# Mutating a minibinder against a Branchiostoma floridae protein

The binder covers one face of a target helix and reaches onto the strand that follows it, a surface of nonpolar side chains, a tyrosine and several polar groups. The target is the zinc-binding loop region of a homing endonuclease domain-containing protein from Branchiostoma floridae, and the binder is a three-helix protein of 63 residues.

Target sequence: MAAFYRQRPSNVQEASLRYRIVTKTFVSAEGCIIWKGARTRKGYGKMKVTSGGREETLSPHRLLYFLDSGLDNLDPTMQVSHLCHEKRCVNLAHLSLEQNVVNQQRKNCFAEKHCMGHPQHPDCIIIH

Starting binder: MTRREAALFKFVAQAQRAARNGRPLSAEDFTREELEELMEVVRDNPELFSQAQFDEVRRLLEQ

In silico complex, binder last:
């Protein structure tokens, strides 16, 4: 687990991180908020965060979700899934904190271009 | 939330709006007191803010 997610940042650090994210995004025609910064080989966003003199690479969508959630920490076994299936998206309305099994179900929904439903979790967002 | 923190989150919201509109931040969107608070917090936390963020706040103050 990234050390950053073990506790909440200060309000000043939170604002700094939010600024970095929001100034590197644009809104797509489909309503996604697209990260324009660095990406992993698998296509997810990435950004370097320094805290306490130590540098970590974090995902902008997972980071923004955590900042907005009010959670004291973010469970490393949980995934922040994209409901819209756009890996660069940081639109909080398109994100869901869930177990891996739910995320696997969403891959089937994407392949079938139809949401099959996810008990106790939001439906996928079908974007053309 | 402190006055300083409120100024910071307003700065983030305005930066988001500016980025989405393709326009720079404007001093007209802030009070002088808010800009002075922003300058102090950026100066006091150099490990959290880049030179570019510092320069942006300074530009707004000088308008």
């Amino acid at each position: 687990m990234a050390a950053f997610y073990r506790q909440r940042p200060s309000n000043v650090q939170e604002a700094s991180l939010r600024y970095r994210i929001v100034t590197k995004t644009f809104v797509s025609a489909e309503g996604c908020i697209i990260w324009k910064g660095a990406r992993t080989r698998k296509g997810y966003g990435k950004m370097k965060v320094t805290s306490g003199g130590r540098e970590e690479t974090l995902s902008p969508h997972r980071l923004l979700y955590f900042l907005d959630s009010g959670l004291d920490n973010l469970d490393p076994t949980m995934q922040v899934s994209h409901l819209c299936h756009e890996k660069r998206c940081v639109n909080l309305a398109h994100l869901s904190l869930e177990q891996n099994v739910v995320n696997q179900q969403r891959k089937n929904c994407f392949a079938e271009k139809h949401c099959m439903g996810h008990p106790q979790h939001p439906d996928c967002i079908i974007i053309h | 939330m402190t006055r300083r923190e409120a100024a910071l989150f307003k700065f983030v919201a305005q930066a988001q709006r500016a980025a989405r509109n393709g326009r720079p931040l404007s001093a007209e969107d802030f009070t002088r007191e808010e800009l002075e608070e922003l300058m102090e917090v950026v100066r006091d936390n150099p490990e959290l803010f880049s030179q570019a963020q510092f320069d942006e706040v300074r530009r707004l103050l000088e308008q």

All structures and binding effects here are computed predictions, not measurements. Each round mutates the parent sequence, meaning the best binder so far, and is compared with it.

## Round 1: F9L

Phe9, in the binder's first helix, rests on target Glu14 and Ala15. The F9L variant is predicted to bind worse and is dropped. Leu9 makes no lasting contact, perhaps because it lacks the ring's reach, and binder Glu5 loses its packing against target Asn11.

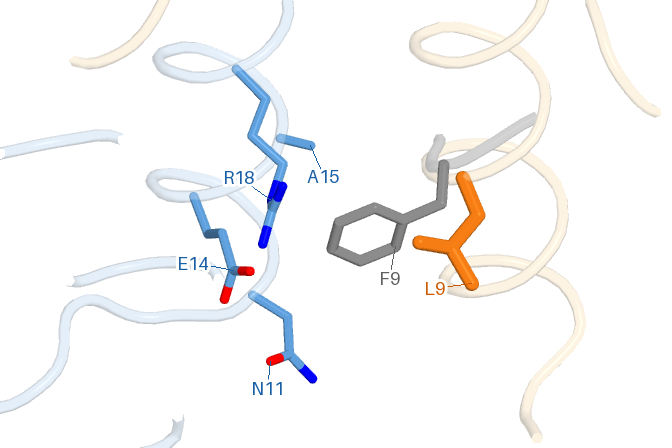
F9L, with the old side chain gray, the new one orange, and target Asn11, Glu14, Ala15 and Arg18 blue. Here and below, any dashes link polar atoms that lie close in one sampled model; the text follows the consensus of the predictions, so the two can differ.

## Round 2: L8V+V41Y

Binder Leu8, in the first helix, touches target Val12 and Ala15, while Val41, in the second, meets the same valine. Carrying L8V+V41Y, the binder is greatly impaired in predicted binding. No reliable bound arrangement emerges, and neither mutation can be blamed separately.

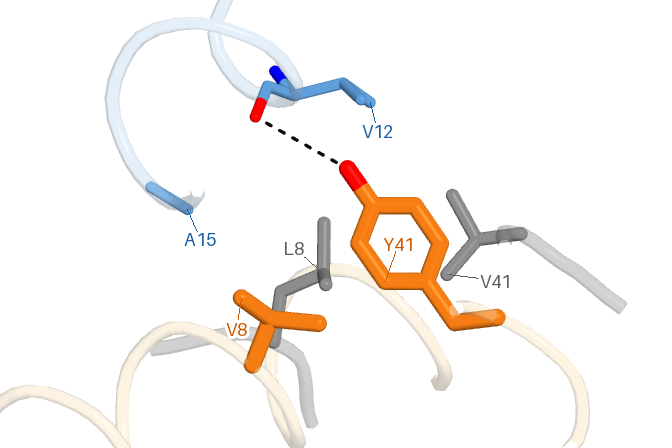
L8V+V41Y beside target Val12 and Ala15.

## Round 3: L8F

Leu8 alone changes, offering target Val12 and Ala15 an aromatic ring. In the L8F variant, modelled binding is far weaker than in the parent sequence. The binder cannot be placed with confidence, suggesting that shape matters here as well as hydrophobicity.

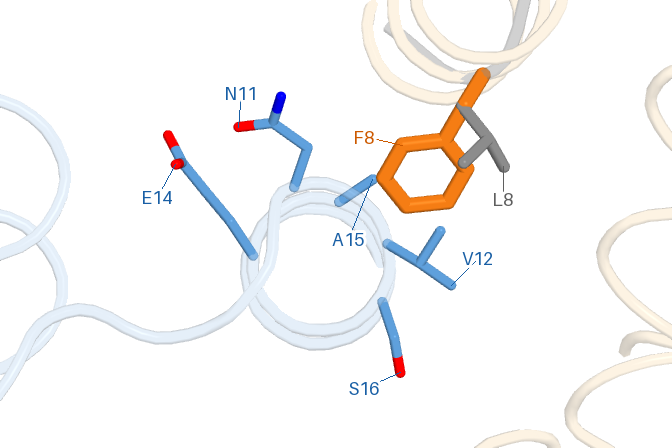
L8F laid onto the parent pose, near target Val12, Ala15 and Ser16.

## Round 4: L8Y+F9Q

Binder Leu8 and Phe9 together cover target Val12, Glu14 and Ala15. Against the parent sequence, the computed binding of L8Y+F9Q is judged much worse. The pose is again uncertain. A ring at position 8 may be responsible, although the pair does not isolate it.

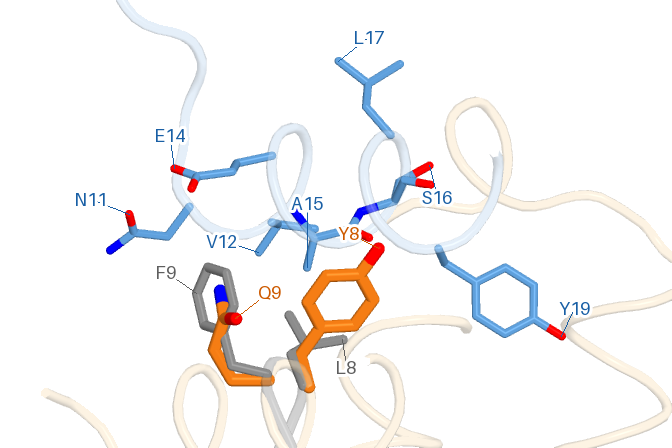
L8Y+F9Q laid onto the parent pose, near target Val12, Glu14 and Ala15.

## Round 5: R20F+L48Q

Binder Arg20, in the first helix, touches target Val27. Leu48, in a binder loop, lies against target Val12 and Gln13 and hydrogen-bonds through its backbone to Ser16. With R20F+L48Q, predicted binding appears diminished. Both positions keep their contacts, though binder Phe9 loses target Ala15. A polar glutamine beside valine may be costly, but either mutation could contribute.

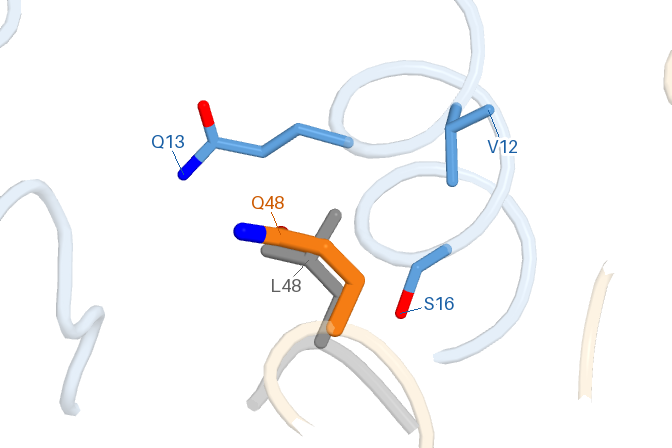
L48Q beside target Val12, Gln13 and Ser16.

## Round 6: E5T

Glu5, early in the binder's first helix, touches target Asn11 and hydrogen-bonds to it. E5T is predicted to be highly detrimental to binding. The binder shifts: Thr5 hydrogen-bonds to target Arg18 and Asp68 and touches Leu64, while binder Phe9 and Val12 lose packing contacts. The glutamate probably helps hold the helix in register.

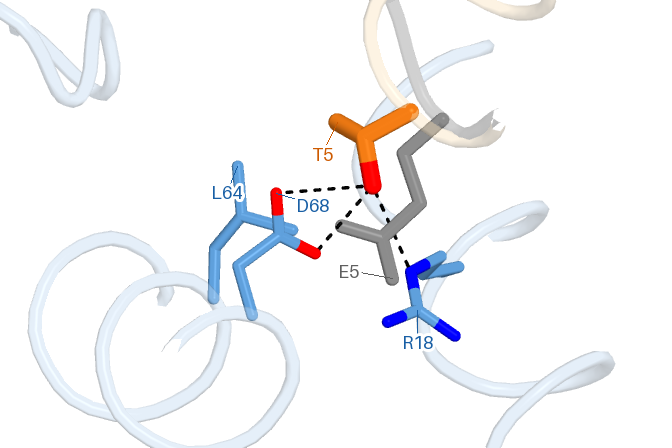
E5T with target Arg18, Leu64 and Asp68, the old binder laid onto the new pose.

## Round 7: L8K

Lysine replaces the leucine facing target Val12 and Ala15. The L8K variant is expected to bind far worse and is discarded. No dependable pose is found, plausibly because this nonpolar patch cannot compensate for burying a charge.

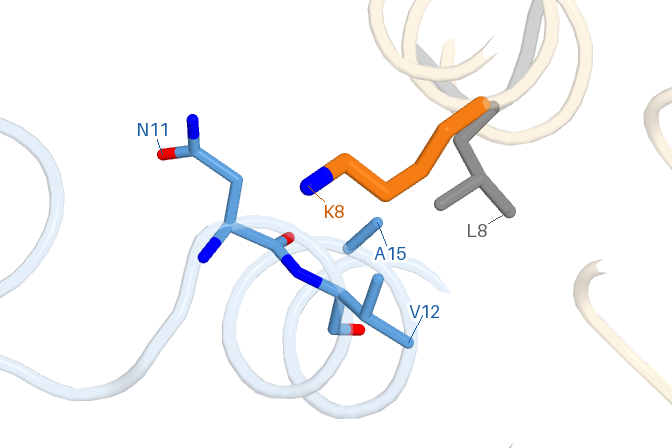
L8K laid onto the parent pose, near target Asn11, Val12 and Ala15.

## Round 8: A52E

Ala52, in the binder's third helix, has no persistent target contact. Carrying A52E, the binder is improved in predicted binding and becomes the parent sequence. Glu52 makes no lasting contact either. Its neighbour Gln53 gains hydrogen bonds to target Ser16, but these need not explain the improvement.

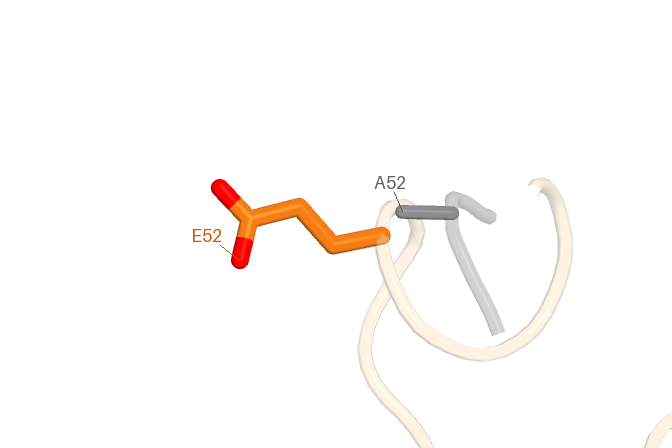
A52E, with no target residue close enough to draw.

## Round 9: Q53A

Binder Gln53 now hydrogen-bonds to the side chain and backbone of target Ser16 and leans on Tyr19. In the Q53A variant, modelled binding is stronger, and the mutation is kept. Ala53 retains only the tyrosine contact. Binder Phe9 gains target Asn11, while binder Asn45 loses target Val12. The glutamine's hydrogen bonds may not have repaid the cost of stripping water from its amide.

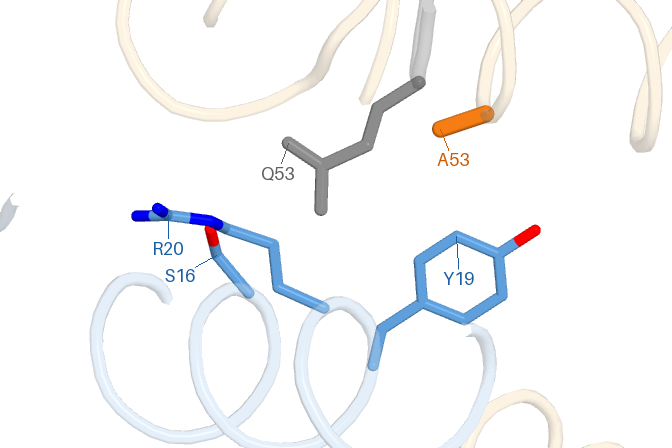
Q53A beside target Ser16, Tyr19 and Arg20.

## Round 10: V12I

Binder Val12, midway along the first helix, nestles among target Ala15, Arg18 and Tyr19. The computed binding of V12I is judged much worse. Ile12 keeps those partners, but binder Phe9 loses target Ala15. The extra methyl group may crowd an already snug fit.

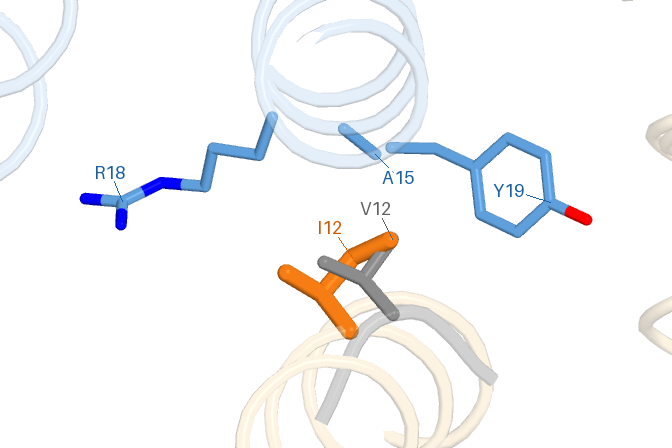
V12I among target Ala15, Arg18 and Tyr19.

## Round 11: F9Y

A hydroxyl is added to Phe9, which now touches target Asn11, Glu14 and Ala15. With F9Y, predicted binding appears reduced. Tyr9 holds none of these contacts, and binder Val12 loses target Tyr19, suggesting that the helix sits differently.

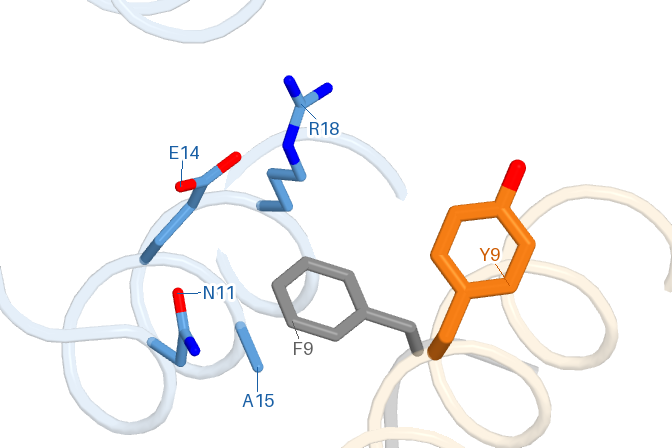
F9Y near target Asn11, Glu14, Ala15 and Arg18.

## Round 12: A53F

Binder Ala53 touches target Tyr19 with only a methyl for a side chain. A53F is predicted to be neutral for binding, so alanine stays. Phe53 meets the same tyrosine, while binder Leu48 loses target Val12, possibly offsetting any benefit of the ring.

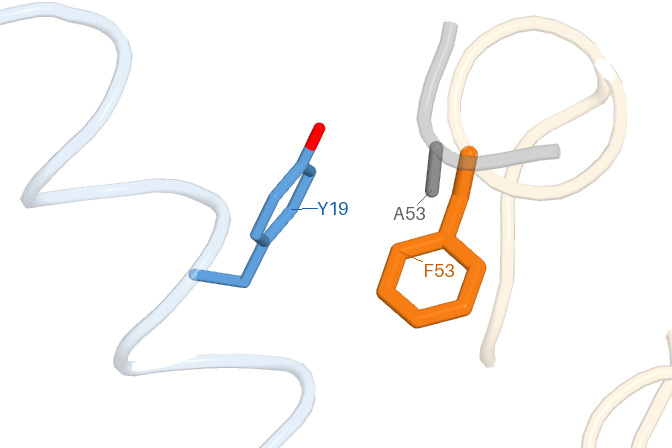
A53F beside target Tyr19.

## Round 13: F9L

Leucine again replaces the ring on target Asn11, Glu14 and Ala15, now in the A52E+Q53A background. The variant is predicted to bind worse and is dropped. As before, Leu9 fails to settle on the target, and this time binder Val12 loses target Tyr19.

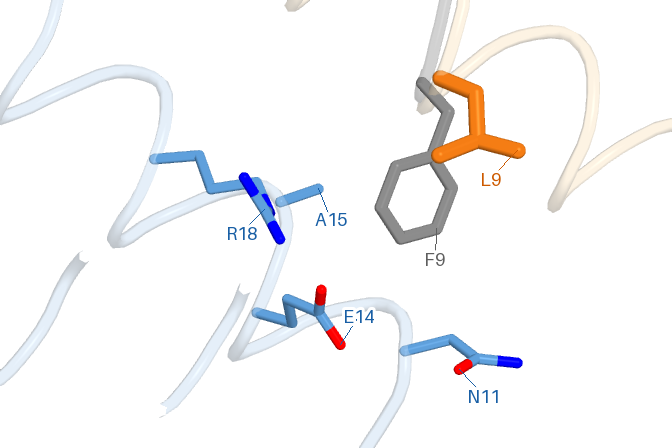
F9L near target Asn11, Glu14, Ala15 and Arg18.

## Round 14: F9Q

The same ring gives way to a flexible, polar side chain. Carrying F9Q, the binder is essentially unchanged in predicted binding, and Phe9 stays. Gln9 forfeits the same contacts as Leu9 and Tyr9, so contacts do not explain why it is tolerated.

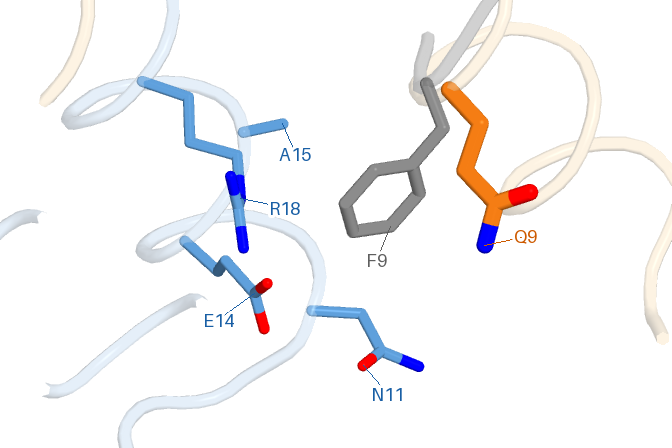
F9Q near target Asn11, Glu14, Ala15 and Arg18.

## Round 15: A53W

Tryptophan replaces the alanine against target Tyr19. In the A53W variant, modelled binding is weaker than in the parent sequence. The contacts are unchanged. Since phenylalanine is tolerated, the larger indole may exceed the available room.

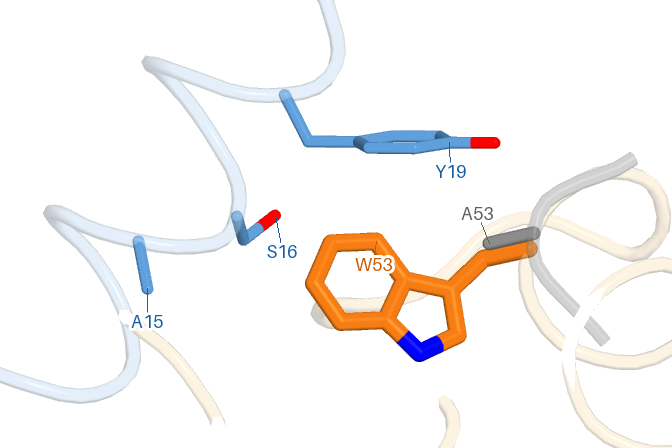
A53W beside target Ala15, Ser16 and Tyr19.

## Round 16: A19T+R20L

Late in the binder's first helix, Ala19 only grazes target Val22 and Thr25, and Arg20 lies against target Val27. The computed binding of A19T+R20L is judged better, and both mutations join the parent sequence. Thr19 meets target Thr23, while Leu20 spans target Val27 and Ile33. Leucine plausibly suits these nonpolar strand residues, but the credit belongs to the pair.

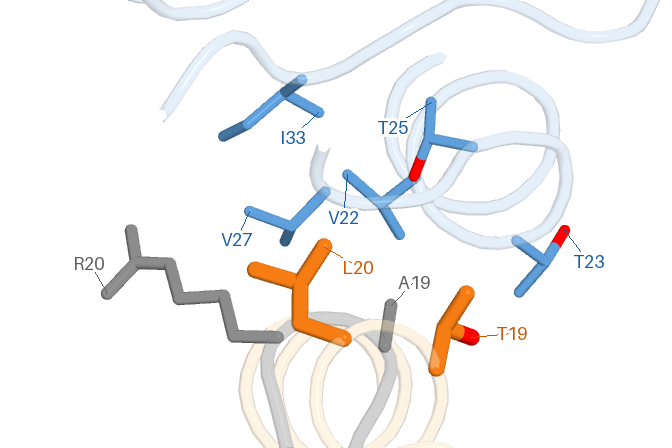
A19T+R20L with target Val22, Thr23, Thr25, Val27 and Ile33.

## Round 17: R3P

Binder Arg3 has no regular partner on the target. With R3P, predicted binding appears unaffected, and the mutation is not kept. Pro3 also lacks a partner, and is probably tolerated because proline disturbs a helix little in its first turn.

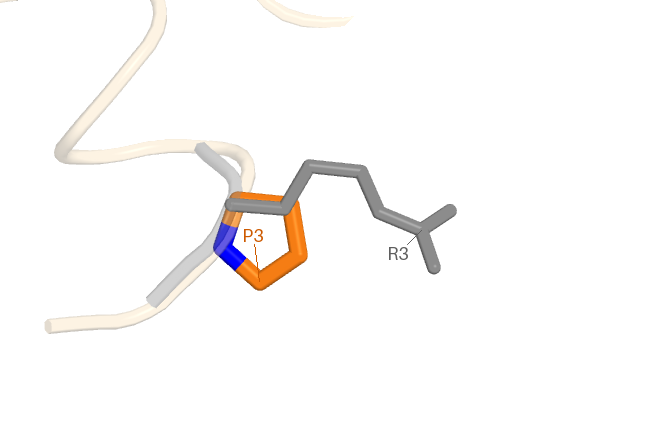
R3P, with no target residue close enough to draw.

## Round 18: V41I+S50P

Binder Val41 touches target Val12, whereas Ser50, in a binder loop, makes no stable contact. V41I+S50P is predicted to be neutral and is not adopted. Pro50 reaches target Tyr19, but Ile41 only brushes target Val12 and binder Leu48 leaves it. The gain and losses may cancel.

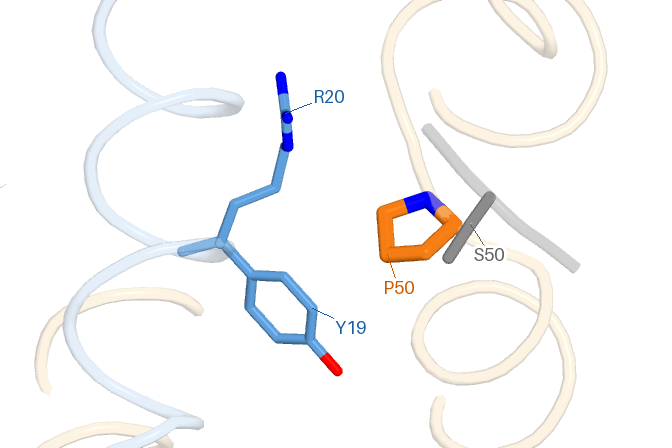
S50P, from the double mutant, beside target Tyr19 and Arg20.

## Round 19: S50P

The unengaged Ser50 now changes alone. The S50P variant shows no predicted gain or loss, and serine stays. Pro50 touches target Tyr19 and Arg20, yet binder Leu48 again loses target Val12, suggesting that proline merely trades one loop contact for others.

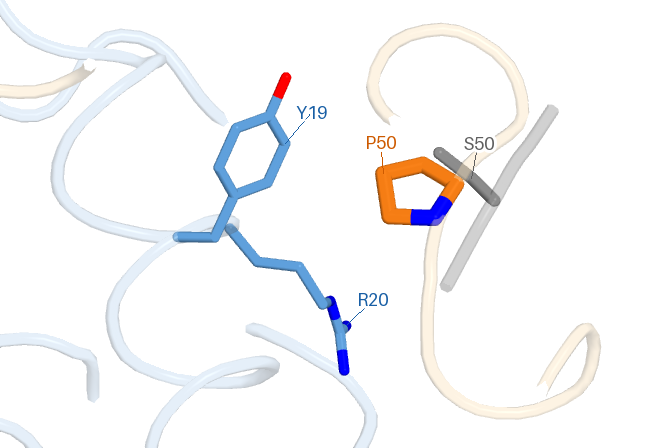
S50P beside target Tyr19 and Arg20.

## The final design: A19T+R20L+A52E+Q53A

The best design comes from round 16 and is predicted to bind far better than the starting binder, with a confidently modelled interface.

Final binder: MTRREAALFKFVAQAQRATLNGRPLSAEDFTREELEELMEVVRDNPELFSQEAFDEVRRLLEQ

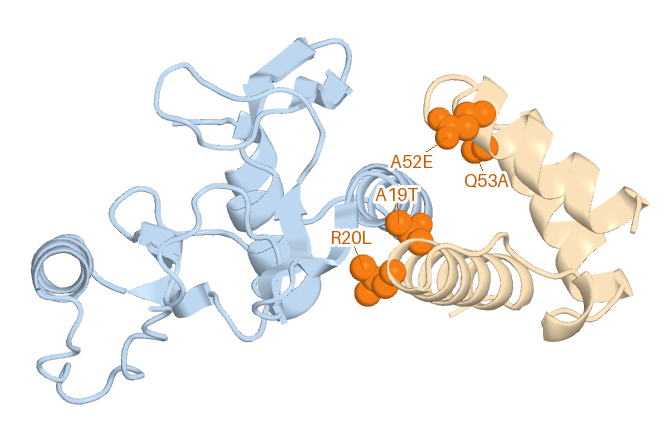
The final complex, with the target pale blue, the binder pale orange and the mutated side chains as orange spheres.

## What this target wants from a binder

The predictions favor a closely fitted first helix, with Glu5 hydrogen-bonding to target Asn11, Leu8 on target Val12 and Ala15, and binder Val12 among target Ala15, Arg18 and Tyr19. Position 9 accepts phenylalanine or glutamine better than leucine or tyrosine. Thr19 and Leu20, favored as a pair, extend the interface to target Thr23 and Ile33.

Binder Val41, Leu48 and Phe49 surround target Val12 with nonpolar side chains, and binder Phe11, Ala15 and Ala53 do likewise for target Tyr19, although positions 11, 15 and 49 are untested. Position 53 does better with alanine than with glutamine or tryptophan, and tolerates phenylalanine. Glutamate is favored at position 52 despite lacking a stable contact.

Above all, the predictions argue against a ring or a lysine at binder position 8, threonine at position 5, and even one extra methyl group at position 12.